# Nanobody replacements at the surface of RecO

The target is the DNA repair protein RecO from Sphingomonadales.

Target sequence: MQLTDTALILSALPHGETGAVVRVLTADHGLRAGFVAGGRGRTLRPVLQPGNRVAVSLRGRAASQLPSMTLELLQSRALLAFDPTSAAALDWLTRLTAATLPEADAHPALFTALDGVLNAMDGPIAGWAMGIPRYELLLLTELGFGLDLTTCALTGVREGLAFVSPNSGRAVSAAAVAGTDYRDKLLPLPAFLLTGGSATTDQLGAALRLTAHFLPRLPGLPDQKMRERVLRDLASGG

Starting nanobody, numbered sequentially along the chain: QVQLVETGGGLVQPGGSLRLSCTASGFIIWLYELTWYRQAPGKQRELVAVIYGFFDIENYTDSVRGRFTISRDNTKNMVYLQMNSLKPEDTAVYYCNVRRNKSWGQGTQVTVSS

Predicted structure:
């Protein structure tokens, strides 16, 4: 196998005396893993930091063997470490992607979205934090666990969708449950998850709790400590 | 399976207008980068316009900039391409697609002829 692509570093784990096993999300060839000789050395360690955008080359003889990977840095994201909330979000998104995405299947939408969220993190938290629940929804969708947010599960209407059933993942309109006790059993659906645009801090918190409810449907979901850090930071007024 | 359906094509005189629609089923269209393409007979498919609601991005190829407007109605899960000041060289089958590596739809024919 020979492959070249643009990619995002998701993880780099020690292997042997001086090397690393690196996992990347490629732009057009899905999640890939490879061995990087000297990956713990002075030259390559800064290149292999999660979130970095790289040019990647993979070479291998058989599908059952870990290919050799070489990389060239295209864009560093090392500056995100200066803000604890950005660092936590980066750690969460890269670990989530690496842990849940199957190898090789192409997911160019996830590459574009993840790269874009990481680019936005150079700015204020209000400009990028809503990218987290948006990315999580996209990941659920791409892996076949997407929510059905197009029509109300009870009435079939397209408008006024304000809740999600925690059991089915289907949207429910506010009108369909107005004045009922059933409304209290539903998860709030902030409008920005349907229509795009900006979100208030309360809407962002509701969105993160909504996607958190459904993320466990993904096989291999990692621990959520860094995600919980981001949610706490948003709830404490930022 | 995810499907995109193009509608709104037709026959129009030079200088006229049409509005094309792209309707998605099975996913929230604005989470994806959506591109309008067109293909004239005997020519390669070419990019026309891009919309990506995730980051509020809109962009156009130079030959249509100022004449075509891409927009979305997320309540209806739809994307539109408003085509004004149409010229004979805009005659093509128009397609919408997202970065999911899916096959192309049937498209919608736009014919600009006097």
């Amino acid at each position: 196998m020979q492959l070249t692509d643009t990619a995002l570093i998701l993880s780099a784990l020690p292997h042997g005396e001086t090397g690393a096993v690196v996992r990347v999300l490629t732009a057009d060839h899905g999640l890939r893993a490879g061995f990087v000789a000297g990956g713990r050395g002075r030259t390559l360690r800064p290149v292999l930091q999660p979130g970095n955008r790289v040019a990647v080359s993979l070479r291998g003889r058989a599908a059952s063997q870990l290919p050799s990977m070489t990389l060239e840095l295209l864009q560093s994201r090392a500056l995100l470490a200066f803000d604890p909330t950005s660092a936590a979000a980066l750690d969460w998104l890269t670990r989530l992607t690496a842990a849940t995405l199957p190898e090789a299947d192409a997911h160019p939408a996830l590459f574009t979205a993840l790269d874009g969220v990481l680019n936005a993190m150079d700015g204020p938290i209000a400009g990028w934090a809503m990218g987290i629940p948006r990315y999580e929804l996209l990941l659920l969708t791409e892996l076949g666990f997407g929510l059905d947010l197009t029509t109300c599960a009870l009435t079939g209407v397209r408008e006024g969708l304000a809740f999600v059933s925690p059991n089915s993942g289907r949207a429910v309109s506010a009108a369909a449950v107005a004045g009922t006790d059933y409304r209290d059993k539903l998860l709030p659906l902030p409008a920005f998850l349907l229509t795009g645009g900006s979100a208030t801090t309360d809407q962002l918190g509701a969105a993160l709790r909504l996607t958190a409810h459904f993320l466990p449907r993904l096989p291999g979901l990692p621990d959520q400590k860094m995600r919980e850090r981001v949610l706490r930071d948003l709830a404490s007024g930022g | 399976q995810v499907q995109l359906v193009e509608t709104g094509g037709g026959l129009v005189q030079p200088g006229g207008s049409l509005r094309l629609s792209c309707t998605a089923s099975g996913f929230i269209i604005w989470l994806y980068e959506l591109t309008w393409y067109r293909q004239a007979p005997g020519k390669q498919r070419e990019l026309v316009a891009v919309i990506y609601g995730f980051f509020d991005i809109e962009n156009y190829t130079d030959s249509v900039r100022g004449r075509f407007t891409i927009s979305r109605d997320n309540t209806k899960n739809m994307v539109y391409l408003q085509m004004n000041s149409l010229k004979p060289e805009d005659t093509a089958v128009y397609y919408c697609n997202v970065r999911r590596n899916k096959s192309w739809g049937q498209g919608t024919q736009v014919t600009v002829s006097s």

All structures and binding effects described here are predicted by computation, and none has been measured in the laboratory.

## Contacts across the three CDRs

The first step combines I28L and E33D in CDR1 with R99Y in CDR3, and predicted affinity falls sharply. L28 keeps the contact with target L149, while D33 only grazes target T112 and R134. Y99 gives up the arginine's salt bridge to target D28 and its packing against target P108. The nanobody shifts, and its F54 loses a backbone hydrogen bond to target R134. No single replacement can be blamed, and the starting design remains the parent sequence.

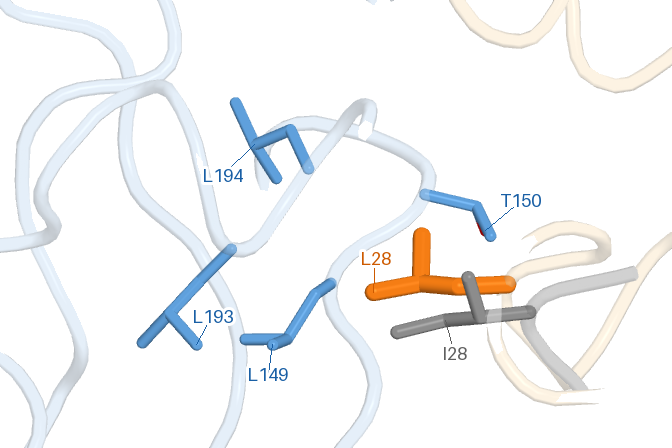
I28L near target L149 and L194, with the old side chain in gray, the new one in orange and target residues in blue. The close-ups each come from a single predicted structure, whose polar contacts are dashed; the discussion ignores those that don't recur across predictions.

Y52G and F55Y in CDR2, together with R100H in CDR3, are predicted to weaken binding. Glycine removes the contact with target T112. Y55 trades target A113 and G116 for A120 and W128, hydrogen bonding to the backbone of the latter. H100 rests against target P108 but loses the salt bridge to E142. The new contacts apparently fail to repay those lost, and the set is dropped.

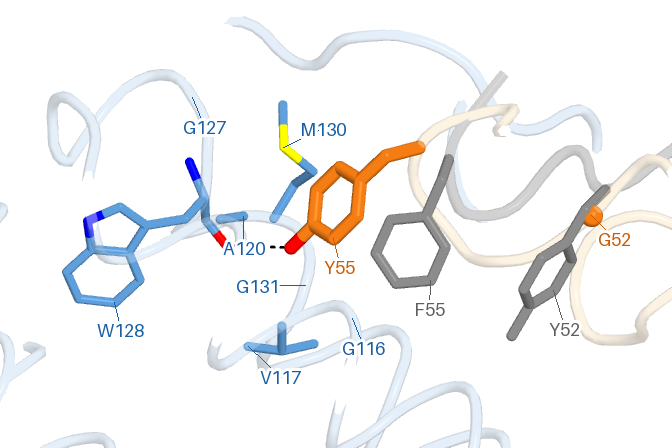
F55Y and Y52G, shown with target G116, V117, A120 and W128.

With W30S, E33D and D56G, the modelled interface improves. The bulky W30 lay across target R134, L193, L194 and G196. Serine keeps the hydrogen bond to the L194 backbone and adds hydrogen bonds to R134. D33 now bonds to target T112, whereas position 56 makes no steady contact before or after. The pose adjusts, bringing binder I28 against target L194 and binder F54 against target L138. A smaller residue at 30 may allow this fit, though its effect is not isolated. All three replacements enter the parent sequence.

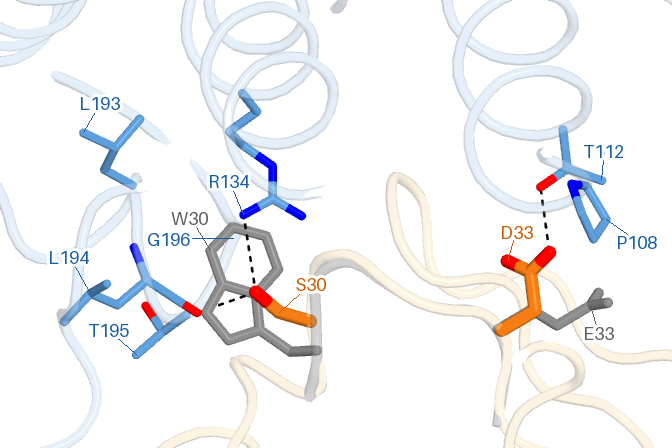
W30S and E33D, shown with target T112, R134 and L194.

## Around target L149 and R134

I28Q is predicted to weaken binding severely. The isoleucine packed against target L149 and L194, and with glutamine no reliable pose emerges. A polar amide is probably a poor partner for these leucines, so I28 stays.

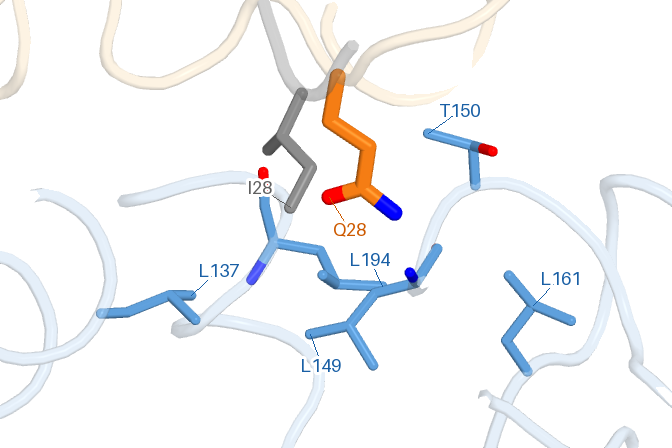
I28Q laid onto the parent's pose, near target L137, L149 and L194.

Predicted affinity also falls steeply with G53L in CDR2. The glycine only brushes target R134, and the leucine variant cannot be placed with confidence. There may be no room for a side chain, or the loop may need a backbone shape that glycine allows. G53 is retained.

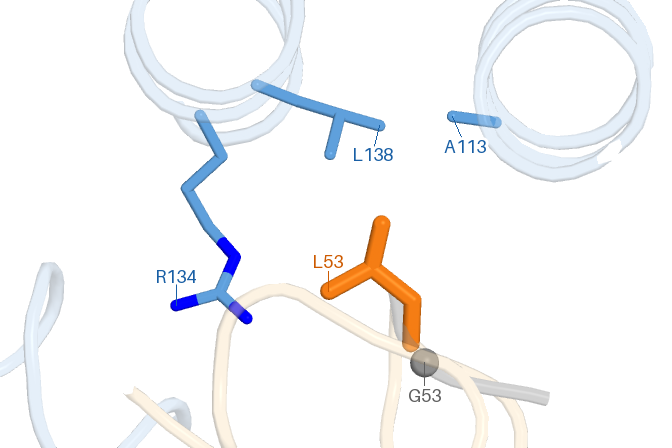
G53L, shown with target A113, R134 and L138.

The next step is L31G in CDR1, and the modelled interface deteriorates badly. L31 lay against R134, L137 and L138 on a target helix, and without it the binding pose becomes uncertain. Glycine presumably leaves this largely nonpolar surface uncovered and loosens the loop. The parent sequence is unchanged.

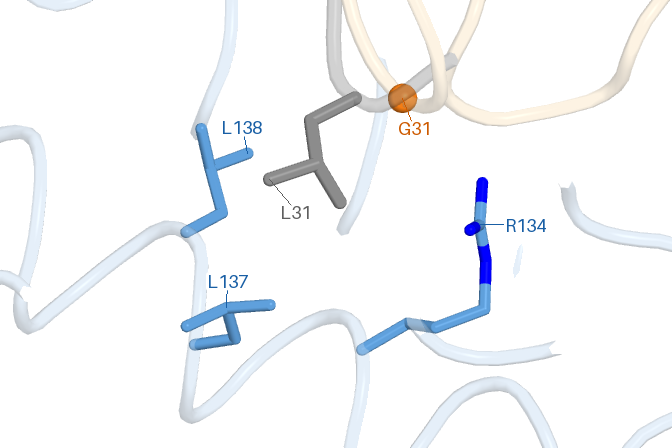
L31G laid onto the parent's pose, beside target R134, L137 and L138.

## CDR3 and the CDR1 loop

R99Y, now made alone, is predicted to strengthen binding. Tyrosine keeps the contact with target P108, and the salt bridge to target D28 passes from binder R99 to R100. An aromatic ring suits the face of a proline, so the gain may come from better packing with the charge pair preserved. Y99 is carried forward, even though it belonged to the unfavorable set in the first step.

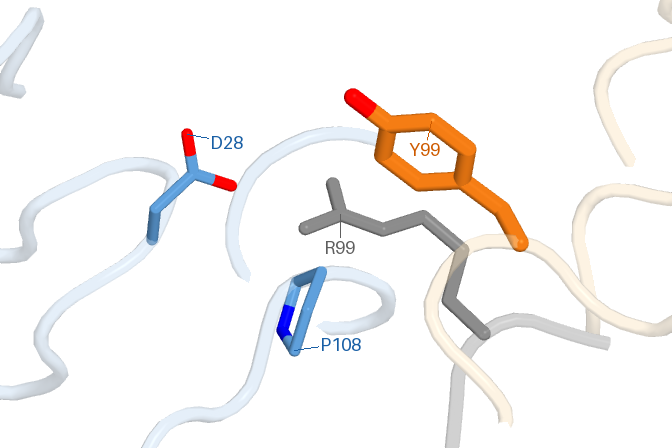
R99Y, shown with target D28 and P108.

When F27Y, S30A and R100D are combined, predicted affinity falls a long way. No dependable pose remains, so explanations rest on the parent, where F27 barely reaches target T150. Alanine lacks the hydroxyl that S30 offers near target R134 and L194, and D100 would bring a negative charge toward target D28. Either could be costly, and none of the three is kept.

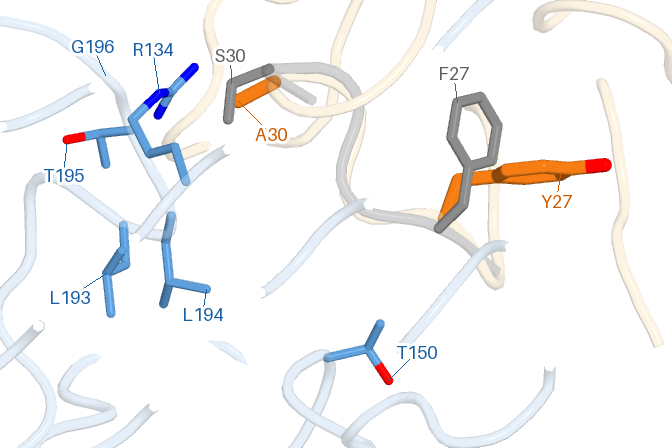
S30A and F27Y, shown with target R134, T150 and L194.

## CDR2 and the helix from T112 to A120

F55N is predicted to weaken binding greatly. The phenylalanine covered target G116, V117 and A120, whereas asparagine makes no lasting contact. The pose moves, and the neighboring binder F54 loses its packing on target A113 and R134. This patch of small, nonpolar residues seems to need a hydrophobic cover, and F55 stays.

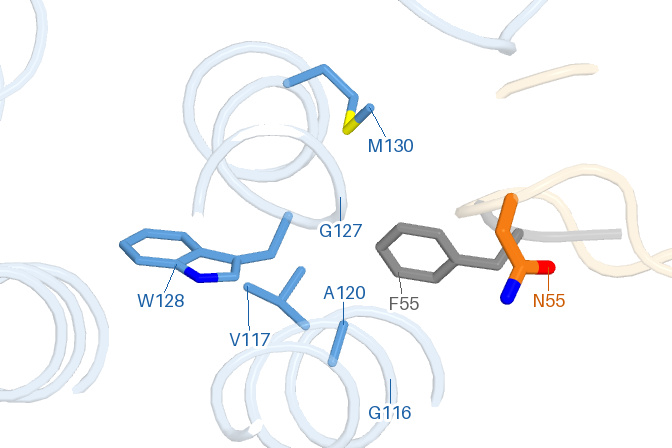
F55N, shown with target G116, V117 and A120.

Y52Q leaves predicted affinity essentially unchanged. The contact with target T112 disappears, while framework residue T75 gains one with target T195. The tyrosine ring therefore appears dispensable, but with no clear gain the parent sequence keeps it.

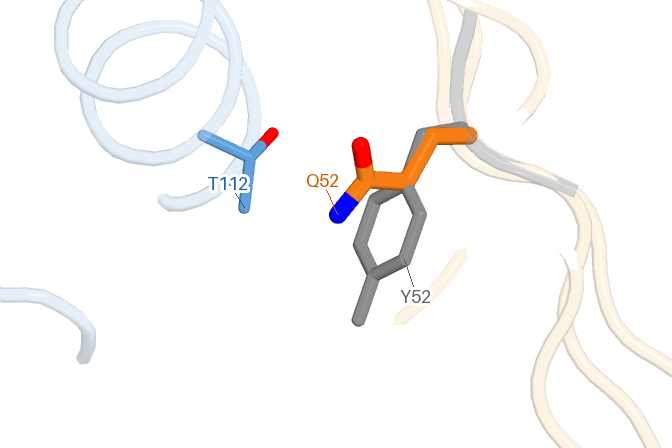
Y52Q, shown with target T112.

Under F27Q, Y52F and F55W together, the modelled interface deteriorates markedly. Q27 only skims target T141 and T150, and F52 loses target T112. W55 keeps the contacts with target G116, V117 and A120 and extends to M130. These modest differences do not explain so large a decline, and the set is discarded.

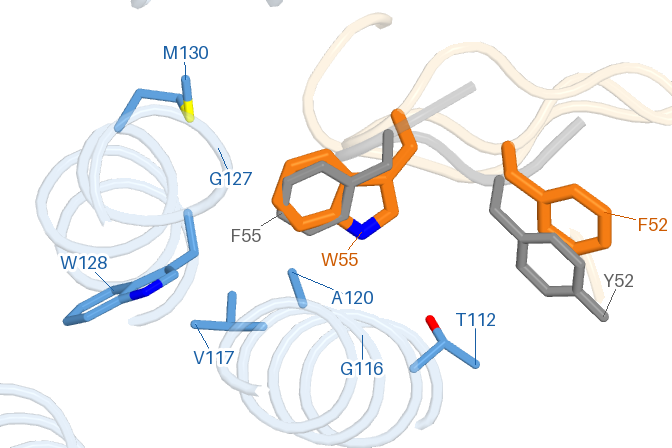
F55W and Y52F, shown with target T112, V117, A120 and M130.

## CDR1 and the surface from R134 to T150

Predicted affinity rises with I28L, I29F and Y52Q. L28 stays against target L149 and exchanges L194 for L137. Position 29 has no steady target contact with either side chain, and this time Q52 does touch target T112. Binder R100 loses its contacts with target D28 and P108. Leucine may fit better among the target's leucines, or F29 may shape the loop, but this step cannot separate those effects. All three join the parent sequence.

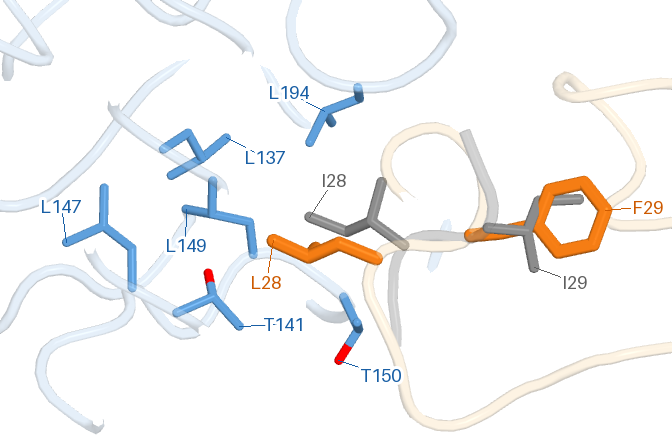
I28L and I29F, shown with target L137, L149 and L194.

The combination of S30G, Y32Q and Y99F is predicted to weaken binding. G30 retains only the backbone hydrogen bond to target R134. Y32 packed against target A109, L138 and E142 and hydrogen bonded to E142, but glutamine hardly reaches them. F99 keeps target P108 and adds A106. The CDR1 losses are the likelier cause, and the parent sequence stands.

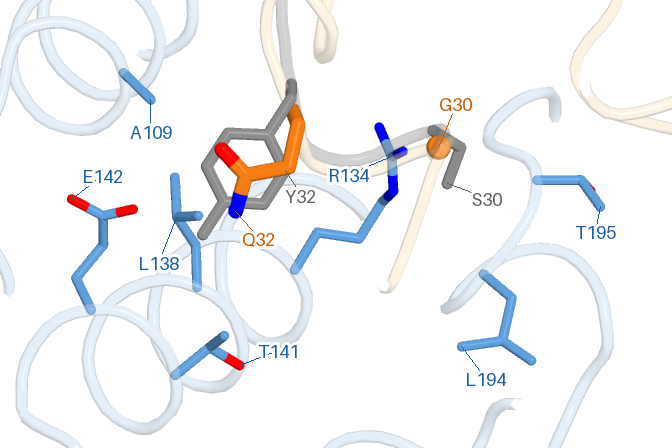
S30G and Y32Q, shown with target R134, L138, E142 and L194.

L28I, S30W and Y99R restore three starting residues, and predicted affinity falls heavily. I28 loses target L137, while R99 regains its salt bridge to target D28. W30 spreads over target R134 and L193 through G196, but lacks the serine's hydrogen bonds to R134, and binder L31 no longer packs on that arginine. Broader contact at position 30 thus need not mean a better design. The reversions are not adopted.

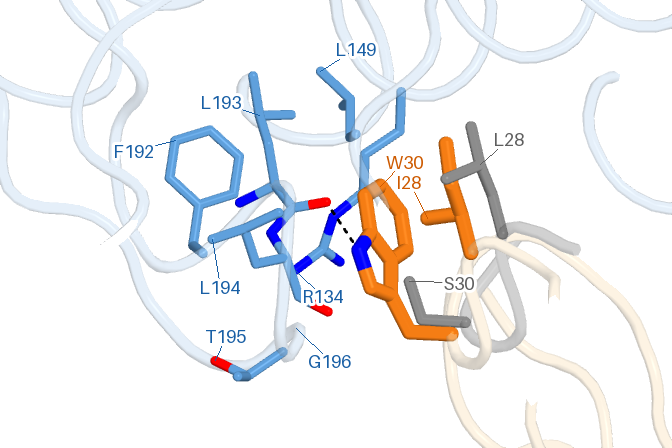
S30W and L28I, shown with target R134, L149, L193 and L194.

With F27L, L31I and Y32L, the modelled interface deteriorates severely. The variant has no trustworthy pose, although all three new side chains are hydrophobic. Isoleucine branches closer to the backbone and may not fit against target L137 and L138 as L31 does, and L32 cannot hydrogen bond to target E142 through its side chain. The cause stays unresolved, and the parent sequence is kept.

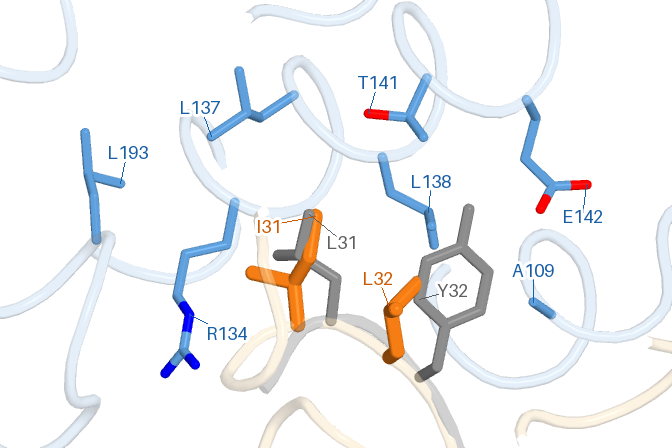
L31I and Y32L, shown with target L137, L138 and E142.

F27N alone is predicted to weaken binding. Where phenylalanine scarcely met target T150, asparagine packs against it and hydrogen bonds to the backbone of target L147 and L149. Binder Y32, however, loses its packing on target E142. F27 may help to organize CDR1, a role that the added hydrogen bonds would not replace, and it is retained.

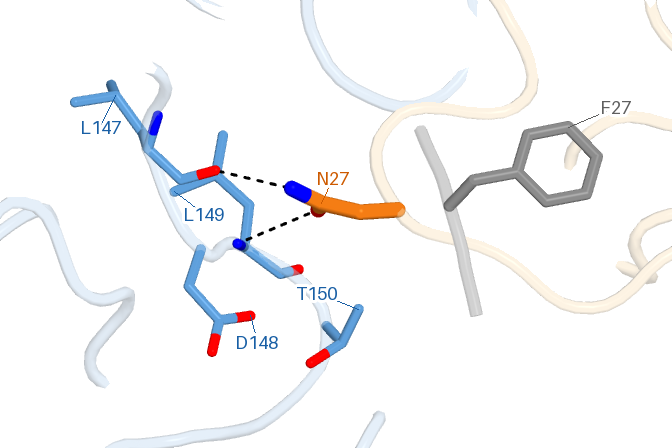
F27N, shown with target L147, L149 and T150.

## The resulting interface

The best design overall carries I28L, I29F, W30S, E33D, Y52Q, D56G and R99Y. Its interface is modelled with confidence, and it is predicted to bind far better than the starting nanobody.

Final sequence: QVQLVETGGGLVQPGGSLRLSCTASGFLFSLYDLTWYRQAPGKQRELVAVIQGFFGIENYTDSVRGRFTISRDNTKNMVYLQMNSLKPEDTAVYYCNVYRNKSWGQGTQVTVSS

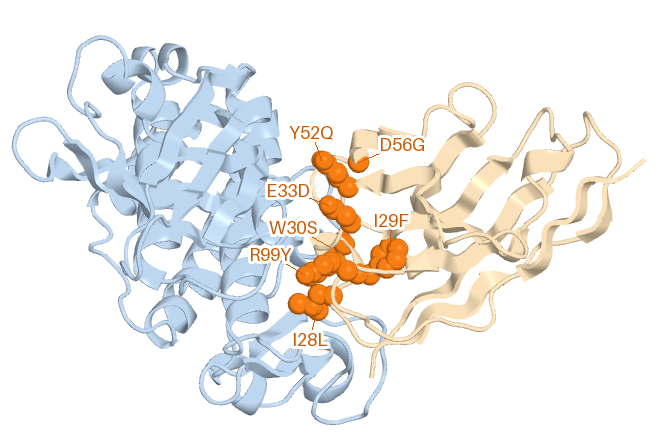
The whole final complex, with the target in pale blue, the binder in pale orange and side chains that differ from the start as orange spheres.

The predictions favor a binder that covers RecO's nonpolar helical surface with well-fitted hydrophobic side chains. Binder L28 meets target L137 and L149, and binder L31 lies against target R134, L137 and L138. In CDR2, F54 spans target A113, V117, G131, R134, Y135 and L138, while F55 covers target G116, V117 and A120. In CDR3, tyrosine at 99 is preferred over arginine against target P108.

Polar contacts complete the favored design, although their individual contributions are not isolated. A small serine at binder position 30 hydrogen bonds to target R134 and the L194 backbone, D33 to target T112, and framework N74 to the target T195 backbone. Target E142 receives a hydrogen bond from binder Y32 and a salt bridge from binder R100. Position 52 tolerates either tyrosine or glutamine.

The predictions argue most directly against polar amides at binder positions 28 and 55, a bulky residue at 53 and removal of the side chain at 31. They also favor keeping F27, since every variant that replaces it fares worse, even when it gains contacts.